The target is a bacterial Acb2/Tad1 hairpin domain-containing protein, or possibly one domain of it. Its binding site lies on helices, and the binder is an antibody Fv with heavy-chain and light-chain variable domains.

Target sequence: MENQNLSYGGKLVGLNNTPTGNELVYQFKKNVAAKIDTLNDLRATSESQEQKRLCSVAITELEGALLWAVKALTFDK

Starting design: VH: QVQLQESGPGLVKPSETLSLTCTVSGFSVSLYLLHWVRQAPGKGLEWLGVIWPIDKPDYNTPFTSRLTISVDTSKNQFSLKLSSVTAADTAVYYCARTKAGAFAHWGQGTLVTVSS VL: EIVLTQSPDFQSVTPKEKVTITCRASQSVGHRLHWYQQKPDQSPKLLIKHVVFLESGIPSRFSGSGSGTDFTLTINSLEAEDAATYYCQQSSSLPWTFGQGTKLEIK

Predicted structure:
Amino acid sequence: MENQNLSYGGKLVGLNNTPTGNELVYQFKKNVAAKIDTLNDLRATSESQEQKRLCSVAITELEGALLWAVKALTFDK
Amino acid sequence: QVQLQESGPGLVKPSETLSLTCTVSGFSVSLYLLHWVRQAPGKGLEWLGVIWPIDKPDYNTPFTSRLTISVDTSKNQFSLKLSSVTAADTAVYYCARTKAGAFAHWGQGTLVTVSS
Amino acid sequence: EIVLTQSPDFQSVTPKEKVTITCRASQSVGHRLHWYQQKPDQSPKLLIKHVVFLESGIPSRFSGSGSGTDFTLTINSLEAEDAATYYCQQSSSLPWTFGQGTKLEIK
Repeated sequence: MENQNLSYGGKLVGLNNTPTGNELVYQFKKNVAAKIDTLNDLRATSESQEQKRLCSVAITELEGALLWAVKALTFDK
Repeated sequence: QVQLQESGPGLVKPSETLSLTCTVSGFSVSLYLLHWVRQAPGKGLEWLGVIWPIDKPDYNTPFTSRLTISVDTSKNQFSLKLSSVTAADTAVYYCARTKAGAFAHWGQGTLVTVSS
Repeated sequence: EIVLTQSPDFQSVTPKEKVTITCRASQSVGHRLHWYQQKPDQSPKLLIKHVVFLESGIPSRFSGSGSGTDFTLTINSLEAEDAATYYCQQSSSLPWTFGQGTKLEIK
């Protein structure tokens, strides 16, 4: 299967750019991408401008959290 | 490859409306947070506002009565209109896209001079 | 509105020395603090996002530290090409704001 059919969340987390052999990072990114996709779908279908804004804030926060999570998952003493 | 480019008139008369367009490539304007930032000559960076996906803007407080940020998804562009300009609005105007709240991608900037 | 205050406003430095620039926030921004370099007549360039994460292509002599209200950008061995103005920016709350800038010159 071609990996270029990434979802919105898959593109944001850079799912196809995960280093080979780090399955824990890949799975964590994949899970975060799924949550981003949920928020993106809600943002697209909501009738509330405030709800759309909250979805966008949440997506931004998840991007930031992922930076720290990957740092934790790849920590080498 | 992500690219952003500002365009519009470089000279605007006082009391008129400054109007700029940011044309983007490598991504869809409908899927990303897009911002305008300006810098008066010799001064620092000033955040003007953001357009959220699905056409909802938020503006910096001093500009709420004068600023309109909008998106045209069919042209993959977003725009800025700033009404009732004065010499204080003379600046380089940048469009930008964020990653995790940081401005990772900037346009080249366009100087707009407000002068009679 | 969160005010970011940088120190110093200006610094003249000798190549190969360590340079430290600070950014203080008027209220906590957590780790939502980012650093930019801007050279004359150029767009700002993202150096570091979220306090510590070096952007791709940025030399490893740049590093960041801090949390909450007090943050530091460090250049461990200054190069001539590092002469620029440096800005911090917070993304904790709207309106997003920038520090006033720190101009570095090389002796």

Residues are numbered sequentially along each chain, without an antibody numbering scheme. At the start, the heavy chain meets target Y8 and L12 through CDR-H1, a stretch from R43 to V57 through CDR-H2, and E63 through CDR-H3. The light chain covers target E61, G64, L67, W68 and K71.

All structures and outcomes here are a model's predictions, and none has been checked in the laboratory. Each candidate adds one mutation to the parent, the best design so far, and is compared with it.

## Candidate 1: heavy-chain G101Q

What does G101Q do to a CDR-H3 glycine?

Result: Predicted binding is reduced, and the parent stays. The glycine only grazes target T60, yet with glutamine the model cannot place the antibody reliably. The loop may need glycine's small size or backbone freedom.

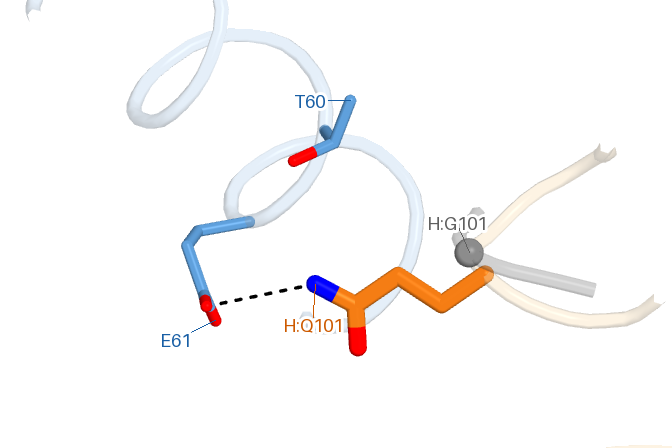
Heavy-chain G101Q near target T60 and E61, with the old residue in gray, the new in orange and the target's in blue. Dashes in these pictures mark polar contacts in a single prediction; the text follows the consensus of the predictions, so the two can differ.

## Candidate 2: heavy-chain W52A

What follows when W52A trims a CDR-H2 tryptophan to a methyl group?

Result: This candidate is less likely to bind, by the model, so tryptophan remains. Its broad ring lies against target R53, S56 and V57, a surface that alanine presumably cannot cover. No dependable complex emerges for the mutant.

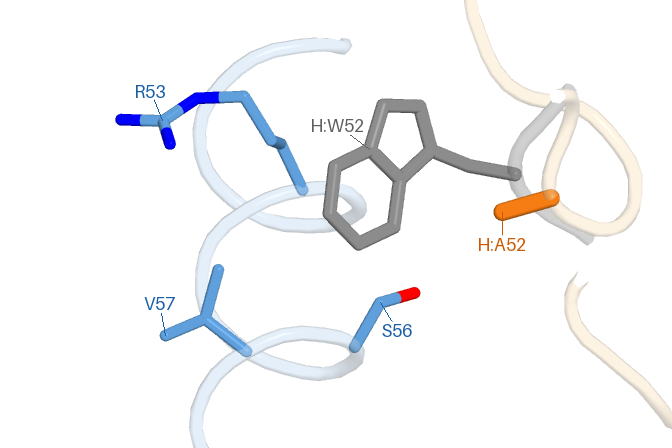
Heavy-chain W52A beside target R53, S56 and V57.

## Candidate 3: heavy-chain L31M

How does L31M, which exchanges two hydrophobic residues in CDR-H1, fare?

Result: Predicted binding is essentially unchanged, and leucine is retained. Both residues rest against target Y8 and hydrogen-bond to it through their backbone. Methionine appears to do the same job.

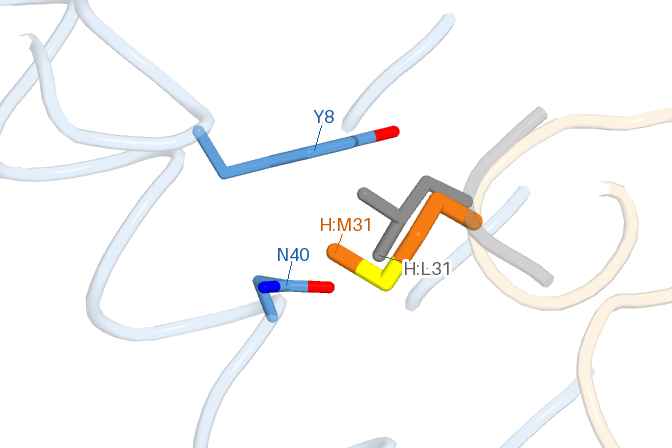
Heavy-chain L31M with target Y8 and N40.

## Candidate 4: light-chain V52F

What happens when V52F adds an aromatic ring to CDR-L2?

Result: The mutant is expected to be a weaker binder and is set aside. Valine sits against target W68, whereas phenylalanine leaves the antibody's placement uncertain. Aromatic rings can stack, but there may be too little room here.

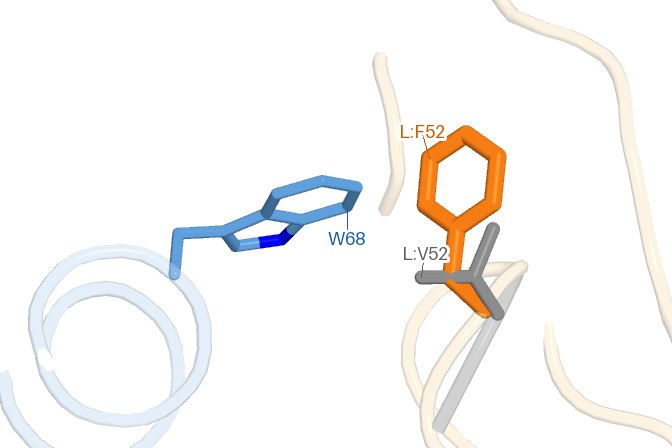
Light-chain V52F, overlaid on the parent's pose, beside target W68.

## Candidate 5: heavy-chain P53Y

What is the effect of P53Y, from proline to tyrosine in CDR-H2?

Result: Predicted binding is greatly improved, and this candidate becomes the parent. Proline contacts target R43, while tyrosine reaches both R43 and K52. Arginine and lysine have long hydrocarbon stems, which can make good partners for a flat ring.

Heavy-chain L31 and W52 also gain backbone hydrogen bonds to target R43 and S56, respectively. Heavy-chain D55 now touches target Q49, although heavy-chain I54 loses its contact with R43. The benefit may combine wider packing with a loop freed from proline's constraint.

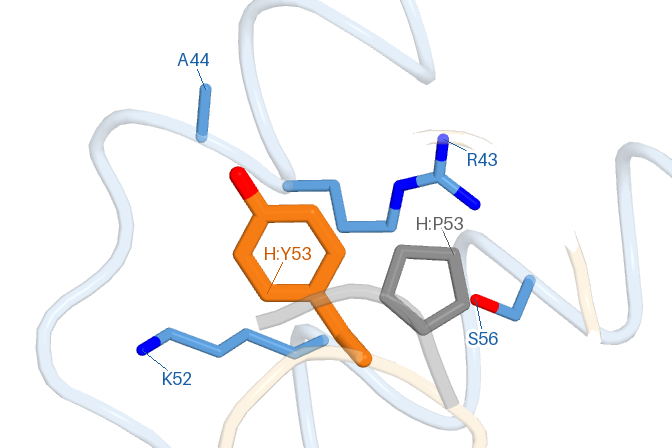
Heavy-chain P53Y among target R43, A44, K52 and S56.

## Candidate 6: heavy-chain D55R

How does CDR-H2 respond to the charge reversal D55R?

Result: By the model, the antibody is far less likely to bind, so aspartate stays. It lies against target Q49 in the parent, while the arginine variant has no reliable binding arrangement. Repulsion from nearby target K52 is one possible cause.

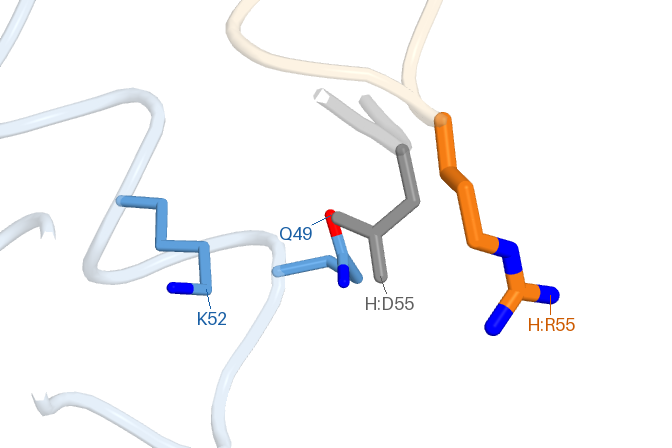
Heavy-chain D55R near target Q49 and K52.

## Candidate 7: heavy-chain Y32N

What if Y32N replaces a CDR-H1 ring with a small amide?

Result: Predicted binding is sharply reduced, and the mutation is dropped. The parent's tyrosine presses against target Y8 and L12, but asparagine makes no consistent target contact, probably leaving this hydrophobic patch poorly covered. Contacts elsewhere disappear too, including the hydrogen bond from heavy-chain L31 to target R43.

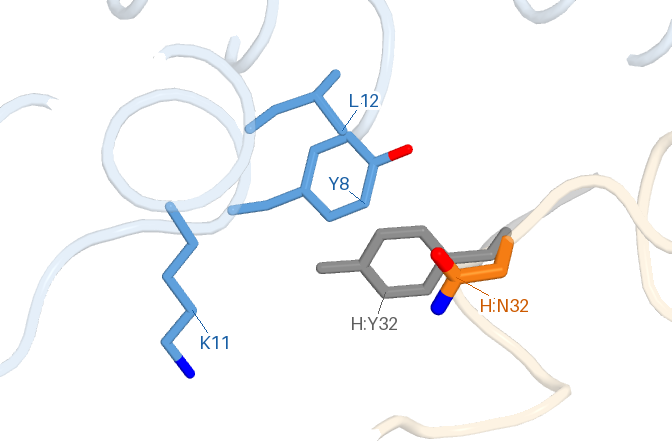
Heavy-chain Y32N with target Y8, K11 and L12.

## Candidate 8: heavy-chain T98M

What comes of lengthening a CDR-H3 side chain with T98M?

Result: The candidate is about as likely to bind as its parent, by the model, and is not adopted. Neither residue steadily touches the target. Heavy-chain K99 gains a salt bridge to target E63 and heavy-chain D55 loses contact with target Q49, with no evident net effect.

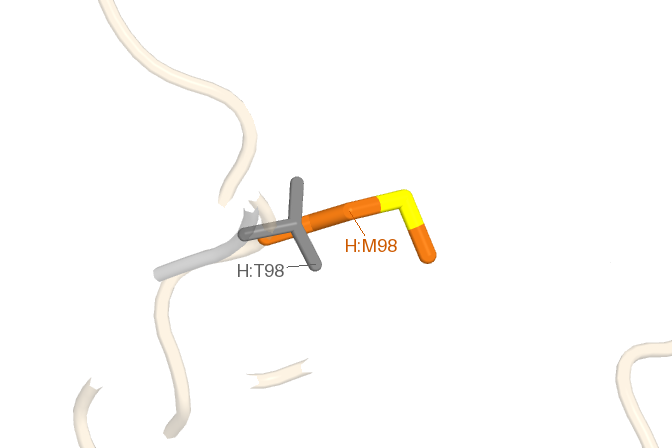
Heavy-chain T98M, with no target residue near enough to show.

## Candidate 9: heavy-chain K56V

What changes when K56V puts a short, neutral side chain in CDR-H2?

Result: The mutant is expected to be a stronger binder and takes over as parent. Lysine contacts target Q49 and R53. Valine keeps both and adds K52, although heavy-chain D55 stops packing against Q49. Valine may fit these side chains more closely while removing a positive charge from a positive neighborhood.

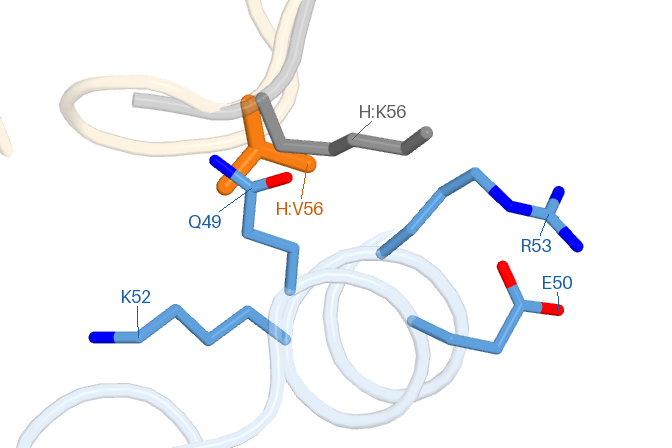
Heavy-chain K56V beside target Q49, E50, K52 and R53.

## Candidate 10: light-chain V52E

How does an acid fare in CDR-L2, with V52E?

Result: Predicted binding stays about level, so valine remains. Glutamate preserves the contact with target W68 and adds a salt bridge to K71, while light-chain H50 loses a hydrogen bond to W68. A salt bridge may bring little when its charges must give up contact with water.

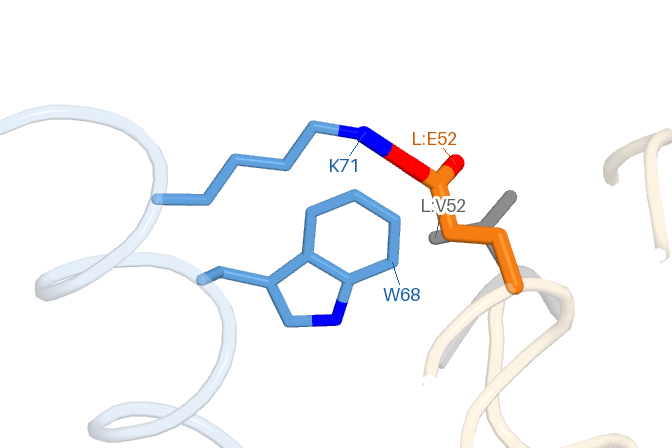
Light-chain V52E with target W68 and K71.

## Candidate 11: light-chain F53V

What happens when F53V makes a hydrophobic CDR-L2 residue smaller?

Result: A much weaker binder is expected, and phenylalanine is kept. Its ring spans target L67, W68 and K71. With valine, which is probably too short to bridge them, the model finds no convincing complex.

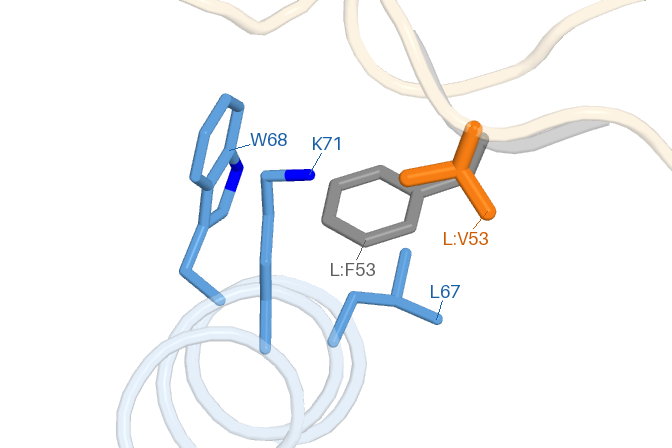
Light-chain F53V, overlaid on the parent's pose, near target L67, W68 and K71.

## Candidate 12: light-chain F53W

What happens when F53W makes the same residue larger?

Result: Predicted binding is again greatly reduced, leaving the parent in place. Tryptophan keeps target L67 and K71 but loses W68, and the hydrogen bond from light-chain H50 to W68 also goes. Together with the valine result, this suggests a surface matched to phenylalanine's size and shape.

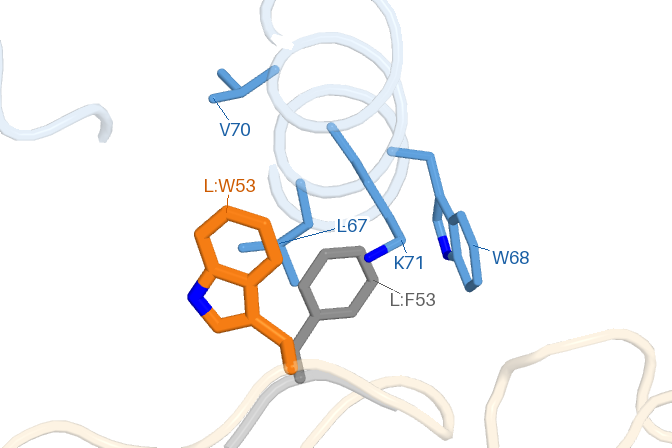
Light-chain F53W among target L67, W68, V70 and K71.

## Candidate 13: heavy-chain Y53E

What does Y53E do by placing an acid opposite target R43 and K52?

Result: The model rates this candidate far less likely to bind, and tyrosine stays. In the current parent, the ring lies against target R43, A44 and K52. Glutamate touches R43 and forms a salt bridge with K52, but gives up A44. The bond from light-chain H50 to target W68 is also lost. Since tyrosine outperforms both proline and glutamate, broad packing seems to matter more here than charge pairing.

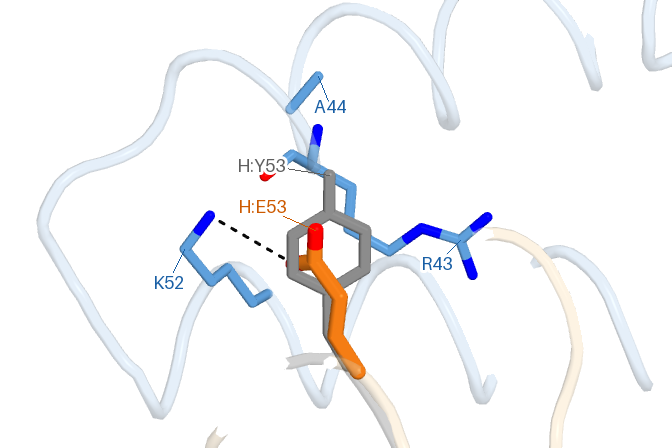
Heavy-chain Y53E beside target R43, A44 and K52.

## Candidate 14: heavy-chain K99E

How does CDR-H3 respond to the charge reversal K99E?

Result: Predicted binding is about the same, and lysine is retained. Either residue merely brushes target E63, which may explain why charge matters little. Light-chain H50 again loses its hydrogen bond to target W68, so that loss alone is unlikely to explain the large declines in other candidates.

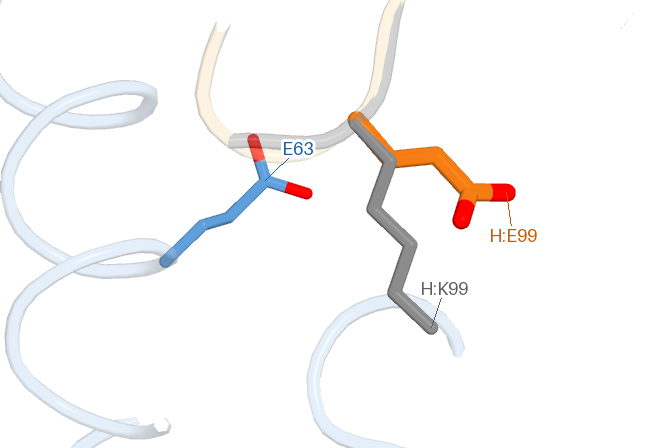
Heavy-chain K99E near target E63.

## Candidate 15: heavy-chain A100L

What follows when A100L enlarges a CDR-H3 alanine?

Result: The candidate is expected to be a far weaker binder and is discarded. Alanine nestles against target E63 and hydrogen-bonds to it through its backbone. The leucine variant cannot be placed with confidence, perhaps because its bulk prevents such a close approach to the helix.

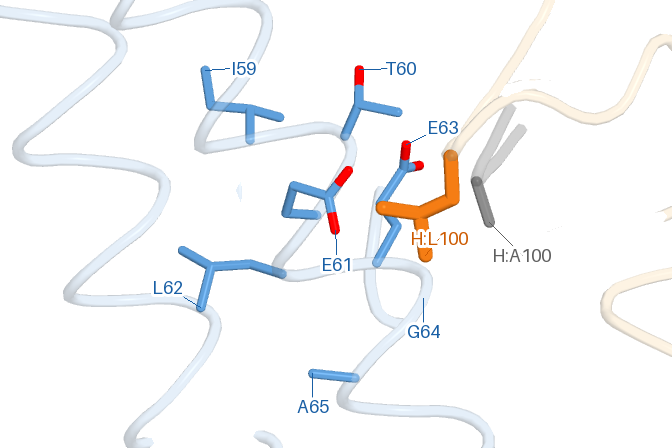
Heavy-chain A100L, overlaid on the parent's pose, beside target residues I59 through A65.

## Candidate 16: heavy-chain L33V

What is the effect of shortening a CDR-H1 leucine with L33V?

Result: Predicted binding is improved, making this the new parent. Both residues only skim target S56 and T60, so their own contacts do not explain the gain. Heavy-chain D58, however, forms a new salt bridge with target R53. Valine may act indirectly by letting the neighboring loop settle differently.

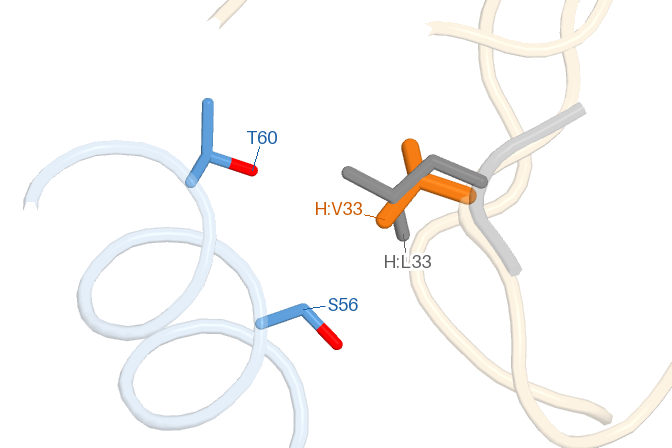
Heavy-chain L33V with target S56 and T60.

## Candidate 17: heavy-chain V56D

What if V56D brings a negative charge next to target K52 and R53?

Result: The mutant is much less likely to bind, by the model, so valine is kept. Aspartate contacts target R53 and hydrogen-bonds to its backbone, but loses valine's packing against Q49 and K52. The salt bridge from heavy-chain D58 to R53 also disappears. Valine fares better than both lysine and aspartate, suggesting that this position suits compact, uncharged packing.

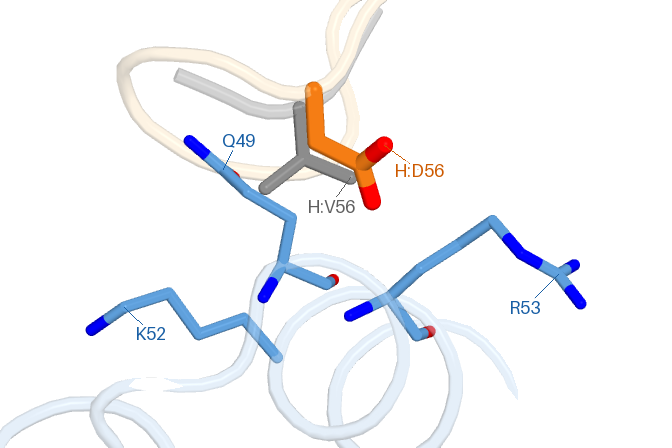
Heavy-chain V56D near target Q49, K52 and R53.

## The best design

The best design carries heavy-chain P53Y, K56V and L33V with the starting light chain. It is expected to be a far stronger binder than the start, and its interface is modelled with confidence.

Final design: VH: QVQLQESGPGLVKPSETLSLTCTVSGFSVSLYVLHWVRQAPGKGLEWLGVIWYIDVPDYNTPFTSRLTISVDTSKNQFSLKLSSVTAADTAVYYCARTKAGAFAHWGQGTLVTVSS VL: EIVLTQSPDFQSVTPKEKVTITCRASQSVGHRLHWYQQKPDQSPKLLIKHVVFLESGIPSRFSGSGSGTDFTLTINSLEAEDAATYYCQQSSSLPWTFGQGTKLEIK

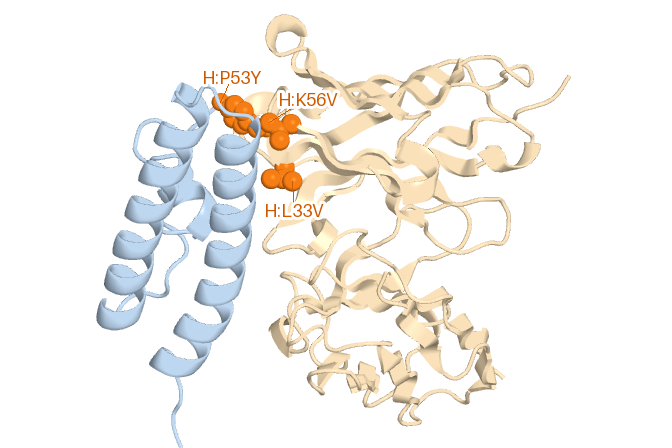
The final complex, with the target in pale blue, the binder in pale orange and the side chains changed from the start as orange spheres.

## What this target wants

Around target R43 to V57, the predictions favor broad packing from CDR-H2: aromatic rings at heavy-chain W52 and Y53, and a compact, neutral V56. Beside them, they favor keeping the acids at heavy-chain D55, which ends with a backbone hydrogen bond to target Q49, and D58, whose salt bridge to target R53 is never tested alone.

Elsewhere, the model prefers rings against hydrophobic patches, with heavy-chain Y32 on target Y8 and L12, and light-chain F53 on target L67 and W68 and neighboring K71. It also prefers small residues at heavy-chain A100 and G101, and valine over leucine at heavy-chain position 33. Heavy-chain positions 31, 98 and 99 tolerate the mutations tried, and light-chain position 52 accepts glutamate.

The predictions argue against removing the interface rings, adding bulk at heavy-chain positions 100 and 101, placing phenylalanine at light-chain position 52 or tryptophan at 53, and putting positive charge at heavy-chain positions 55 and 56. They also discourage trading packing for an acid at heavy-chain positions 53 and 56, even though the target residues opposite are positively charged.